The target is the putative septation protein SpoVG from Acholeplasmataceae.

Target sequence: MKVTDVKVRKINGESRLRGVSSITFENQFVVNDIRIIEGERGIFIAMPSRKTSKGNFRDIAHPINSETRQIIENCIKTKYQDLLDNPPQEEDFSQNSEN

Starting nanobody, numbered sequentially along the chain: QVQLVESGGGLVQAGGSLRLSCAASGRTGSIRLMGWYRQAPGKQRELVAAIFSDGYISYGDFVKGRFTISRGNAKNTVYLQMNSLSVEDTAVYYCAAISLDINDDNPDKDKVELYWGQGTQVTVSS

Structure prediction before any mutation:
Amino acid sequence: MKVTDVKVRKINGESRLRGVSSITFENQFVVNDIRIIEGERGIFIAMPSRKTSKGNFRDIAHPINSETRQIIENCIKTKYQDLLDNPPQEEDFSQNSEN
Amino acid sequence: QVQLVESGGGLVQAGGSLRLSCAASGRTGSIRLMGWYRQAPGKQRELVAAIFSDGYISYGDFVKGRFTISRGNAKNTVYLQMNSLSVEDTAVYYCAAISLDINDDNPDKDKVELYWGQGTQVTVSS
């Protein structure tokens, strides 16, 4: 199963949530709302879930073998790292005067 | 909202084995990951093993097949079986859990917490 697109939206805040991701497989199937979470010395990937009527959470889409899990993690972690290394331009420039 | 209690640490000779246990209580339904970290004196805390809600298991590189993480049934308990221990494994071992309480409408409002146990000392004598 080939990953054909990875999107990451960074989330800046005080929580350990660092982003939300989507992955497209085979240009045919997308999984949304994958969470990127800051652990103690690195990030973890959590699959999309829903809350059950008992208040627990159940994954609604997830890999069923370690090889596929690793592919998903590598793709998302690589894209997340690329965003860290090449951040989008911020609208925080002071207005340049012709000094 | 989540309490973690470790047990099973102690003194063991090199080559020996120990089994650590960690029981989670409180609001455990939001737990997505449980695992073990360790910290030796003068070193930073490092991942030993983690088990995810989907059953995926990750080990630190230093484990090299010597340790096995497993999960108990509905009691939110994880175990760490440590075999072939060496002096370099001497550290305080901490149970950790990550909870994720998702917001159905807006992921930006997810609540994510990292919880730690009190730590259990493992000492390996030569």

All structures and effects on binding here are computed, not measured.

## Trial 1

Q: Binder Tyr56 touches target Ser66, Arg69 and Gln70, and binder Ile57 has no steady partner. Binder Asp101 meets target Phe57, and Asp108 meets target Arg9 and Ile11. Do Y56N, I57T, D101E and D108E tighten or loosen the modelled complex?

A: They tighten it, and this becomes the working design. Asn56 hydrogen-bonds to the target backbone at Pro63, Asn65 and Ser66, and Thr57 adds a backbone hydrogen bond with Ser66. Both glutamates keep the old contacts, so the new bonds are a plausible cause, though no change is tested alone.

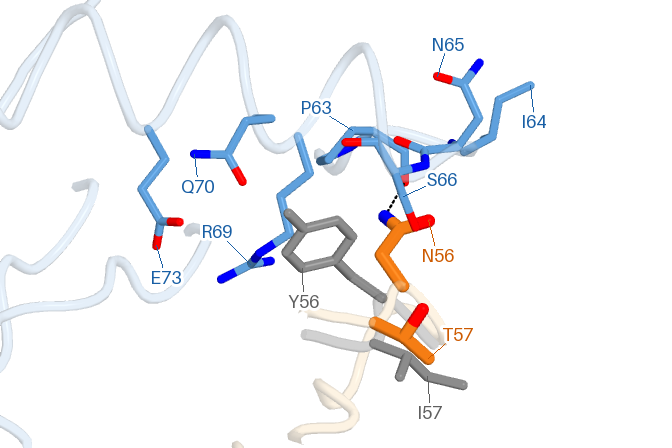
Y56N and I57T, with old side chains gray, new ones orange, and target residues including Pro63, Asn65 and Ser66 blue. Dashes in these pictures mark polar contacts in a single prediction; the description keeps to bonds found in a majority of the models.

## Trial 2

Q: Binder Gly29 bonds backbone to backbone with target Phe57, Asp110 forms a salt bridge with target Arg35, and Val112 rests on target Arg16 and Ile37. Should we expect G29T, D110L and V112M to keep, gain or lose binding?

A: They are expected to lose a great deal, so the working design stays. The model finds no reliable placement for the binder. Losing the charge that pairs with target Arg35 may contribute.

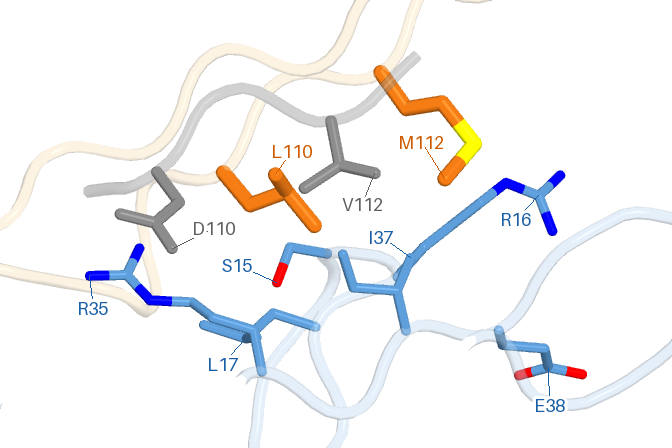
V112M and D110L near target Arg16, Leu17, Arg35 and Ile37.

## Trial 3

Q: Binder Asn56 bonds to the target backbone, Pro107 lies against target Val20 and Arg35, and Leu114 touches target Arg16. Do N56Y, P107A and L114E reduce the binder's hold?

A: Yes, the predicted hold drops sharply, and the changes are discarded. Glu114 gains a salt bridge to target Arg16, but Tyr56 gives up the backbone bonds and Ala107 only grazes its neighbours. Those losses probably outweigh the new charge pair.

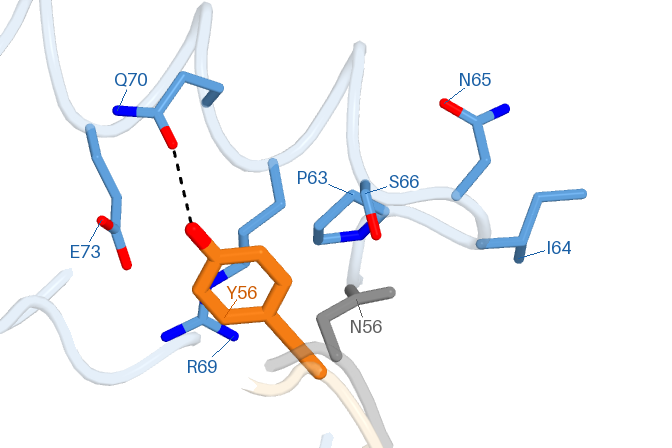
N56Y near target Ser66, Arg69 and Gln70.

## Trial 4

Q: Binder Phe52 sits against target Phe44 and Arg69, and Leu114 against target Arg16. If we swap in F52D and L114Q, does the binder hold on any differently?

A: Yes, it is predicted to hold far less well, with no dependable pose, and neither change is kept. One possible cause is the cost of stripping water from a charged aspartate beside the target's nonpolar Phe44.

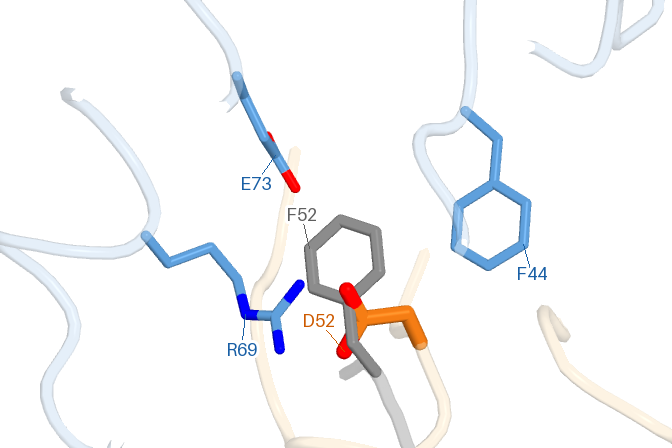
F52D near target Phe44, Arg69 and Glu73.

## Trial 5

Q: Binder Ser53 hydrogen-bonds to target Asp59, Asn56 bonds to the target backbone, and Val112 touches target Arg16 and Ile37. Would S53D, N56G and V112Y make a stronger or weaker candidate?

A: Much weaker, the model suggests, so it is set aside. Tyr112 keeps the same partners, but Asp53 has no steady contact and Gly56 just brushes target Arg69. Glycine has no side chain to bond with, and target Asp59 probably repels the new aspartate.

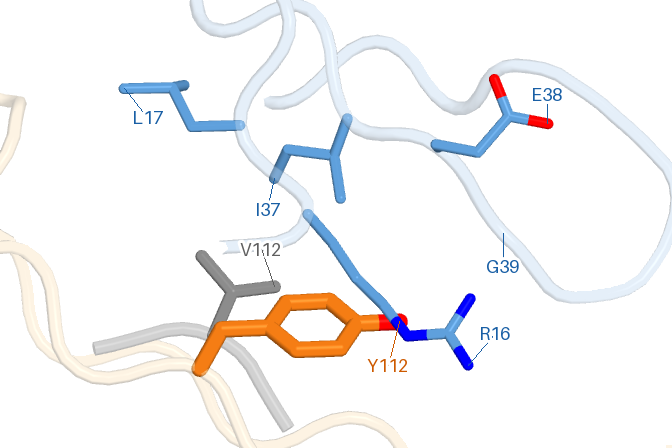
V112Y near target Arg16 and Ile37.

## Trial 6

Q: Binder Ser30 touches target Phe57, Leu33 touches target Phe44, Asn56 bonds to the target backbone, and Pro107 meets target Val20 and Arg35. What do S30R, L33Y, N56L and P107D do to affinity?

A: They greatly lower predicted affinity and are dropped. No trustworthy pose emerges, so the cause is uncertain, although leucine cannot supply the hydrogen bonds of an asparagine side chain.

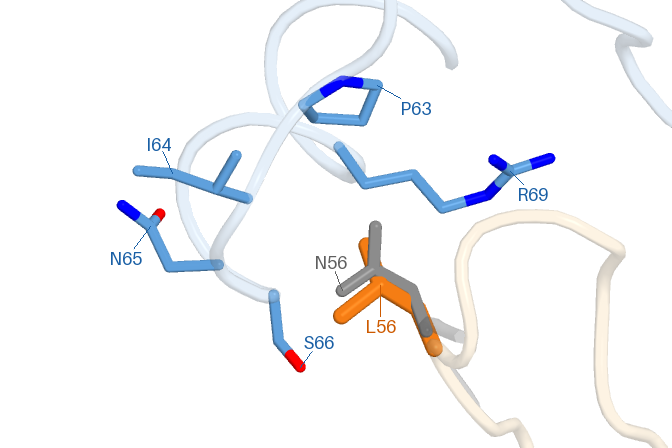
N56L near target Pro63, Asn65 and Ser66.

## Trial 7

Q: Binder Ser30 still rests on target Phe57, and Pro107 on target Val20 and Arg35. Do S30P and P107R tighten or loosen the modelled complex?

A: They loosen it severely, leaving no clear pose, and the working design stands. Arginine at 107 may be repelled by target Arg35, while proline at 30 could distort the binder's CDR1 loop.

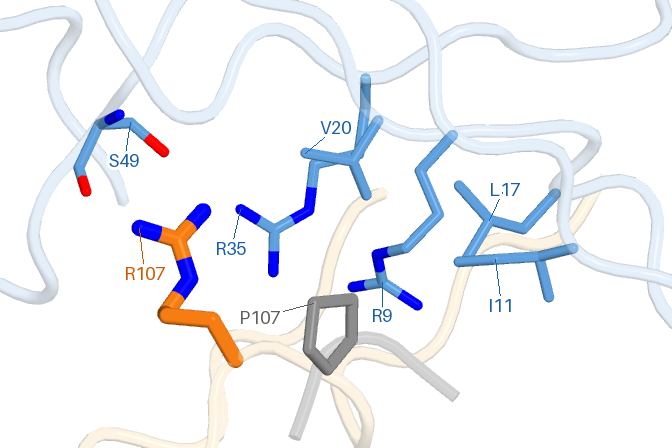
P107R laid onto the earlier design's pose, near target Arg9, Val20 and Arg35.

## Trial 8

Q: Binder Ile102 touches target Arg35 and Phe57, and Asn103 makes a backbone hydrogen bond with that arginine. Are I102V and N103D expected to keep, gain or lose binding?

A: They are predicted to gain binding, and both join the working design. Val102 and Asp103 keep the same partners, so the contacts do not explain the gain. Extra negative charge near target Arg35 may help.

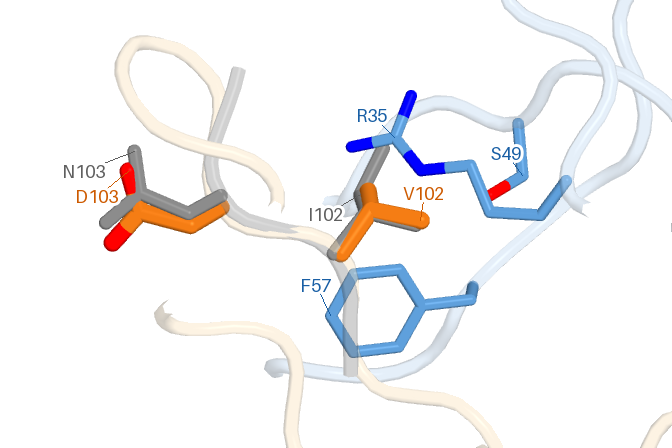
I102V and N103D near target Arg35, Ser49 and Phe57.

## Trial 9

Q: Binder Gly29 bonds to the backbone of target Phe57, Ser53 bonds to target Asp59, and Leu100 lies on target Arg35 and Ile37. Do G29T, S53H and L100W weaken the hold?

A: Yes, the computed hold is far weaker, and none is kept. His53 preserves its bond, but Thr29 loses the backbone link and Trp100 trades target Ile37 for Ala46. The added bulk may push the binder's loops out of position.

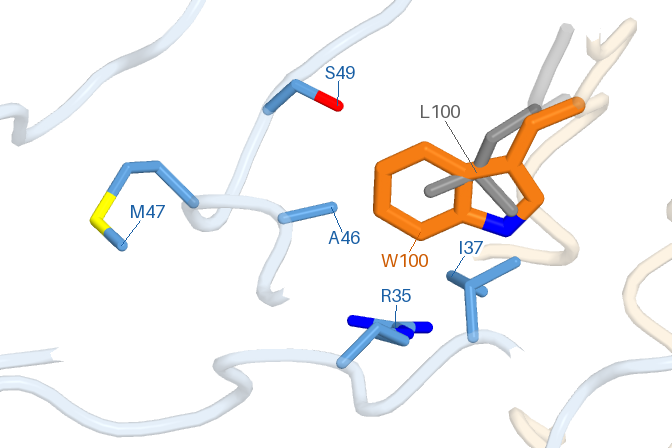
L100W near target Arg35, Ile37 and Ala46.

## Trial 10

Q: Binder Ser30 touches target Phe57, Phe52 touches target Phe44 and Arg69, and Leu114 touches target Arg16. With S30G, F52A and L114E, does the binder hold on differently?

A: Yes, it holds on better in the model, and this becomes the working design. Gly30 and Ala52 make only faint contact, while Glu114 forms a salt bridge with target Arg16 and bonds to the backbone of target Glu40. These links may outweigh having two glutamates close together. L114E also appeared in trial 3, so a setback for a group need not count against every member.

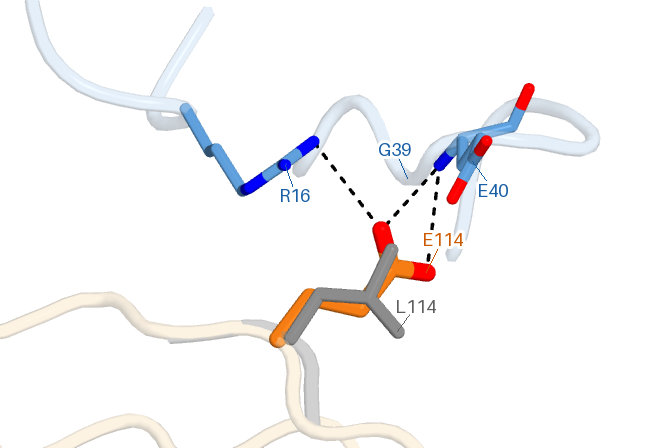
L114E near target Arg16, Gly39 and Glu40.

## Trial 11

Q: Binder Asn56 bonds to the target backbone, and Pro107 now nestles against target Ile11, Val20 and Arg35. Would N56E and P107L give a stronger or weaker candidate?

A: A far weaker one, by prediction, and it is not carried forward. Glu56 touches only target Arg69, Leu107 loses target Ile11, and binder Ser53 and Asp54 lose their bonds to target Asp59. Glutamate's side chain cannot donate hydrogen bonds as asparagine's does, which may unsettle this CDR2 loop.

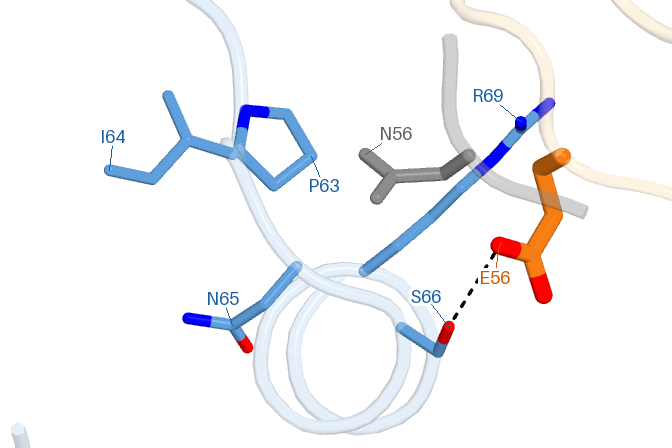
N56E near target Pro63, Ser66 and Arg69.

## Trial 12

Q: Binder Ser53 and Asp54 bond to target Asp59, with Asp54 also pairing with target Arg69. Binder Pro107 sits on the target's Val20 patch. How do S53M, D54N and P107L affect affinity?

A: Predicted affinity falls steeply, so the working design is unchanged. There is no convincing pose to inspect, but removing both a small hydroxyl and a salt-bridging charge could be costly.

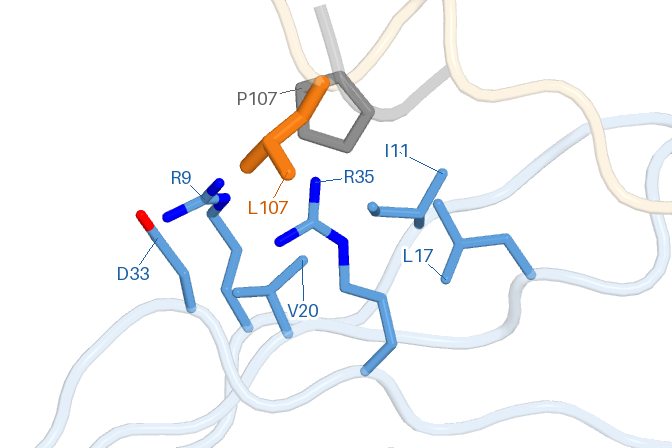
P107L near target Ile11, Val20 and Arg35.

## Trial 13

Q: Binder Gly29 bonds to target Phe57, Leu100 touches target Arg35 and Ile37, and Pro107 and Glu108 share target Ile11. Do G29Q, L100I, P107Y and E108D tighten or loosen the modelled complex?

A: They loosen it and are dropped. Gln29 keeps the backbone bond and Tyr107 adds a hydrogen bond to target Asp33. However, Ile100 trades target Arg35 for Phe44, Asp108 scarcely reaches target Ile11, and binder Asp54 loses its backbone bond to target Asp59. This mixed picture points to no single cause.

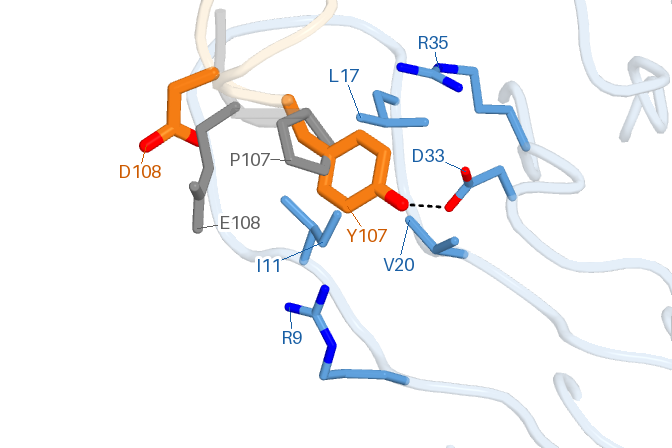
P107Y and E108D near target Ile11, Asp33 and Arg35.

## Trial 14

Q: Binder Gly29 and Glu101 contact target Phe57, Thr57 bonds to target Ser66, and Leu100 meets target Arg35 and Ile37. Should G29W, T57Q, L100Q and E101Y keep, gain or lose binding?

A: A large loss is expected, and none is adopted. The model cannot settle on a pose. Two large rings may crowd target Phe57, and polar glutamine may suit target Ile37 poorly.

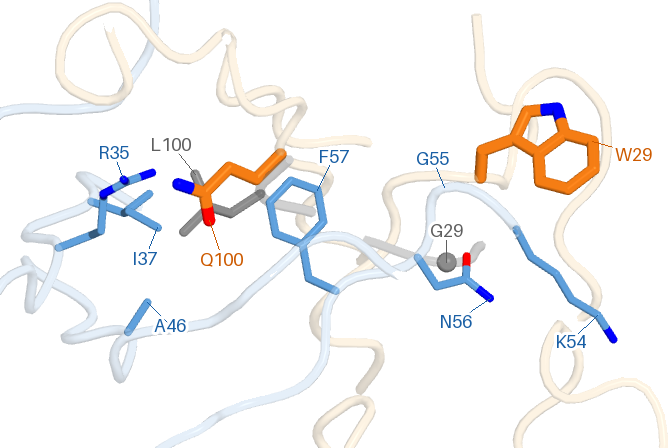
G29W and L100Q near target Arg35, Ile37 and Phe57.

## Trial 15

Q: Binder Gly30 grazes target Phe57, Ser53 bonds to target Asp59, Asn56 bonds to the target backbone, and Val112 touches target Arg16 and Ile37. Do G30P, S53L, N56S and V112Y reduce the hold?

A: Yes, the predicted hold is greatly reduced, with no reliable pose, so we keep the working design. Leucine lacks a hydroxyl at 53, and serine may be too short to replace asparagine at 56.

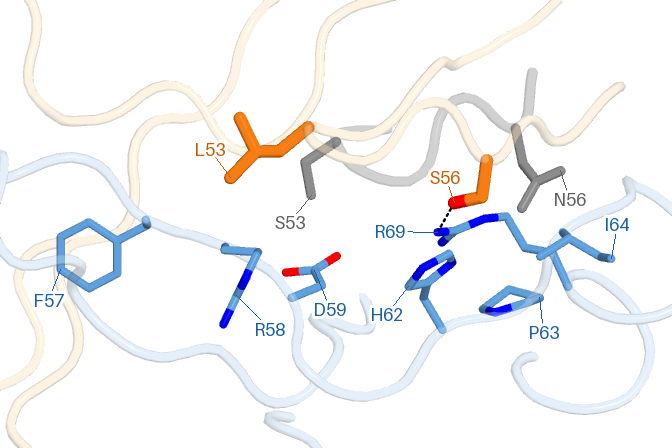
N56S and S53L near target Asp59, Pro63 and Arg69.

## Trial 16

Q: Binder Ala52 brushes target Phe44 and Arg69, Asp54 pairs with that arginine, Asn56 bonds to the target backbone, and Val102 touches target Arg35 and Phe57. Do A52I, D54E, N56Y and V102I alter the hold?

A: Yes, much of the modelled hold is lost, and the changes are discarded. Ile52 makes fuller contact, Glu54 keeps the salt bridge and Ile102 keeps its partners. Yet binder positions 53, 54, 56 and 57 all lose hydrogen bonds, which the extra packing apparently cannot replace.

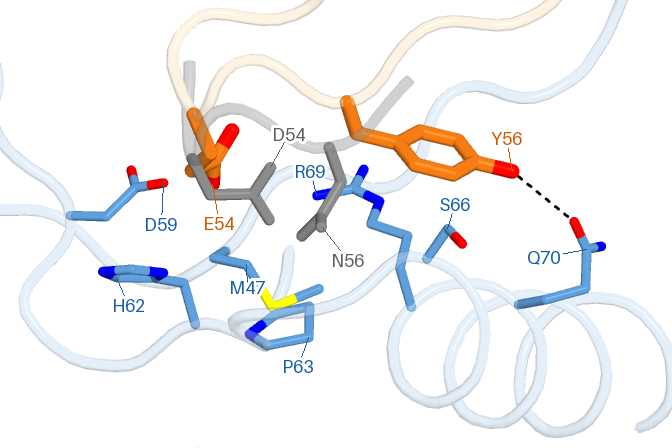
N56Y and D54E near target Asp59, Ser66 and Arg69.

## Trial 17

Q: Binder Asp54 and Asp110 form salt bridges with target Arg69 and Arg35, respectively. Binder Glu101 touches target Phe57, and Pro107 the target's Val20 patch. Would D54S, E101L, P107I and D110Y make a stronger or weaker candidate?

A: It is predicted to be much weaker and is left behind. Its pose is uncertain, but removing the acidic partners of both arginines is a plausible cause.

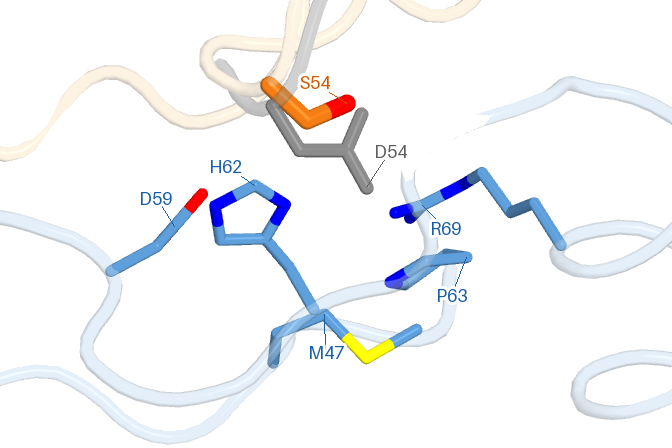
D54S laid onto the earlier design's pose, near target Asp59, His62 and Arg69.

## Trial 18

Q: Binder Asp54 contacts target Asp59, His62 and Arg69, while Ile98 rests on target Ile37 and Phe44. What do D54E and I98E do to affinity?

A: They lower computed affinity drastically, leave no credible pose and are not kept. Glu98 would put a charge against a hydrophobic patch, and the longer acid at 54 may also fit poorly.

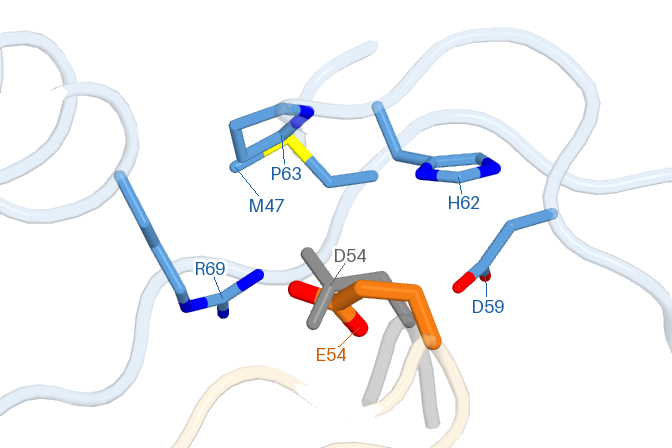
D54E laid onto the earlier design's pose, near target Asp59, His62 and Arg69.

## The resulting design

The best design carries the changes from trials 1, 8 and 10: S30G, F52A, Y56N, I57T, D101E, I102V, N103D, D108E and L114E. It is predicted to bind far better than the start, and its interface is modelled with confidence.

Final sequence: QVQLVESGGGLVQAGGSLRLSCAASGRTGGIRLMGWYRQAPGKQRELVAAIASDGNTSYGDFVKGRFTISRGNAKNTVYLQMNSLSVEDTAVYYCAAISLEVDDDNPEKDKVEEYWGQGTQVTVSS

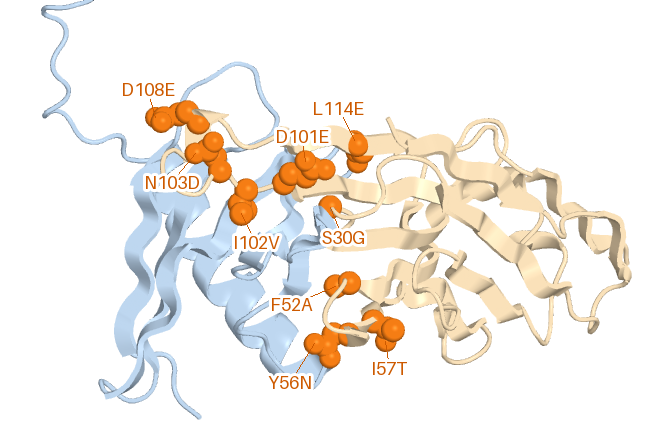
The whole final complex, with the target pale blue, the binder pale orange, and side chains that differ from the start as orange spheres.

## What this target wants

Because the changes came in groups, preferences at single positions are inferences. In the binder's CDR2, the predictions favor compact polar residues: Ser53 for target Asp59, Asp54 for target Arg69, and Asn56 for the target backbone at Pro63, Asn65 and Ser66, with Thr57 alongside.

They also favor nonpolar binder Leu33, Ile98, Leu100 and Val112 over target Ile37 and Phe44, and binder Pro107 against target Ile11 and Val20. Acids at binder positions 110 and 114 complement target Arg35 and Arg16, while Gly29 pairs with the backbone of target Phe57. Binder position 52 tolerates a small alanine.

The predictions argue against acids beside target Phe44, bulk at binder position 29, and removing the acids that face target Arg35 and Arg69. Every variant that replaces binder Ser53, Asp54, Asn56 or Pro107 fares worse in the model, making these the first residues to preserve.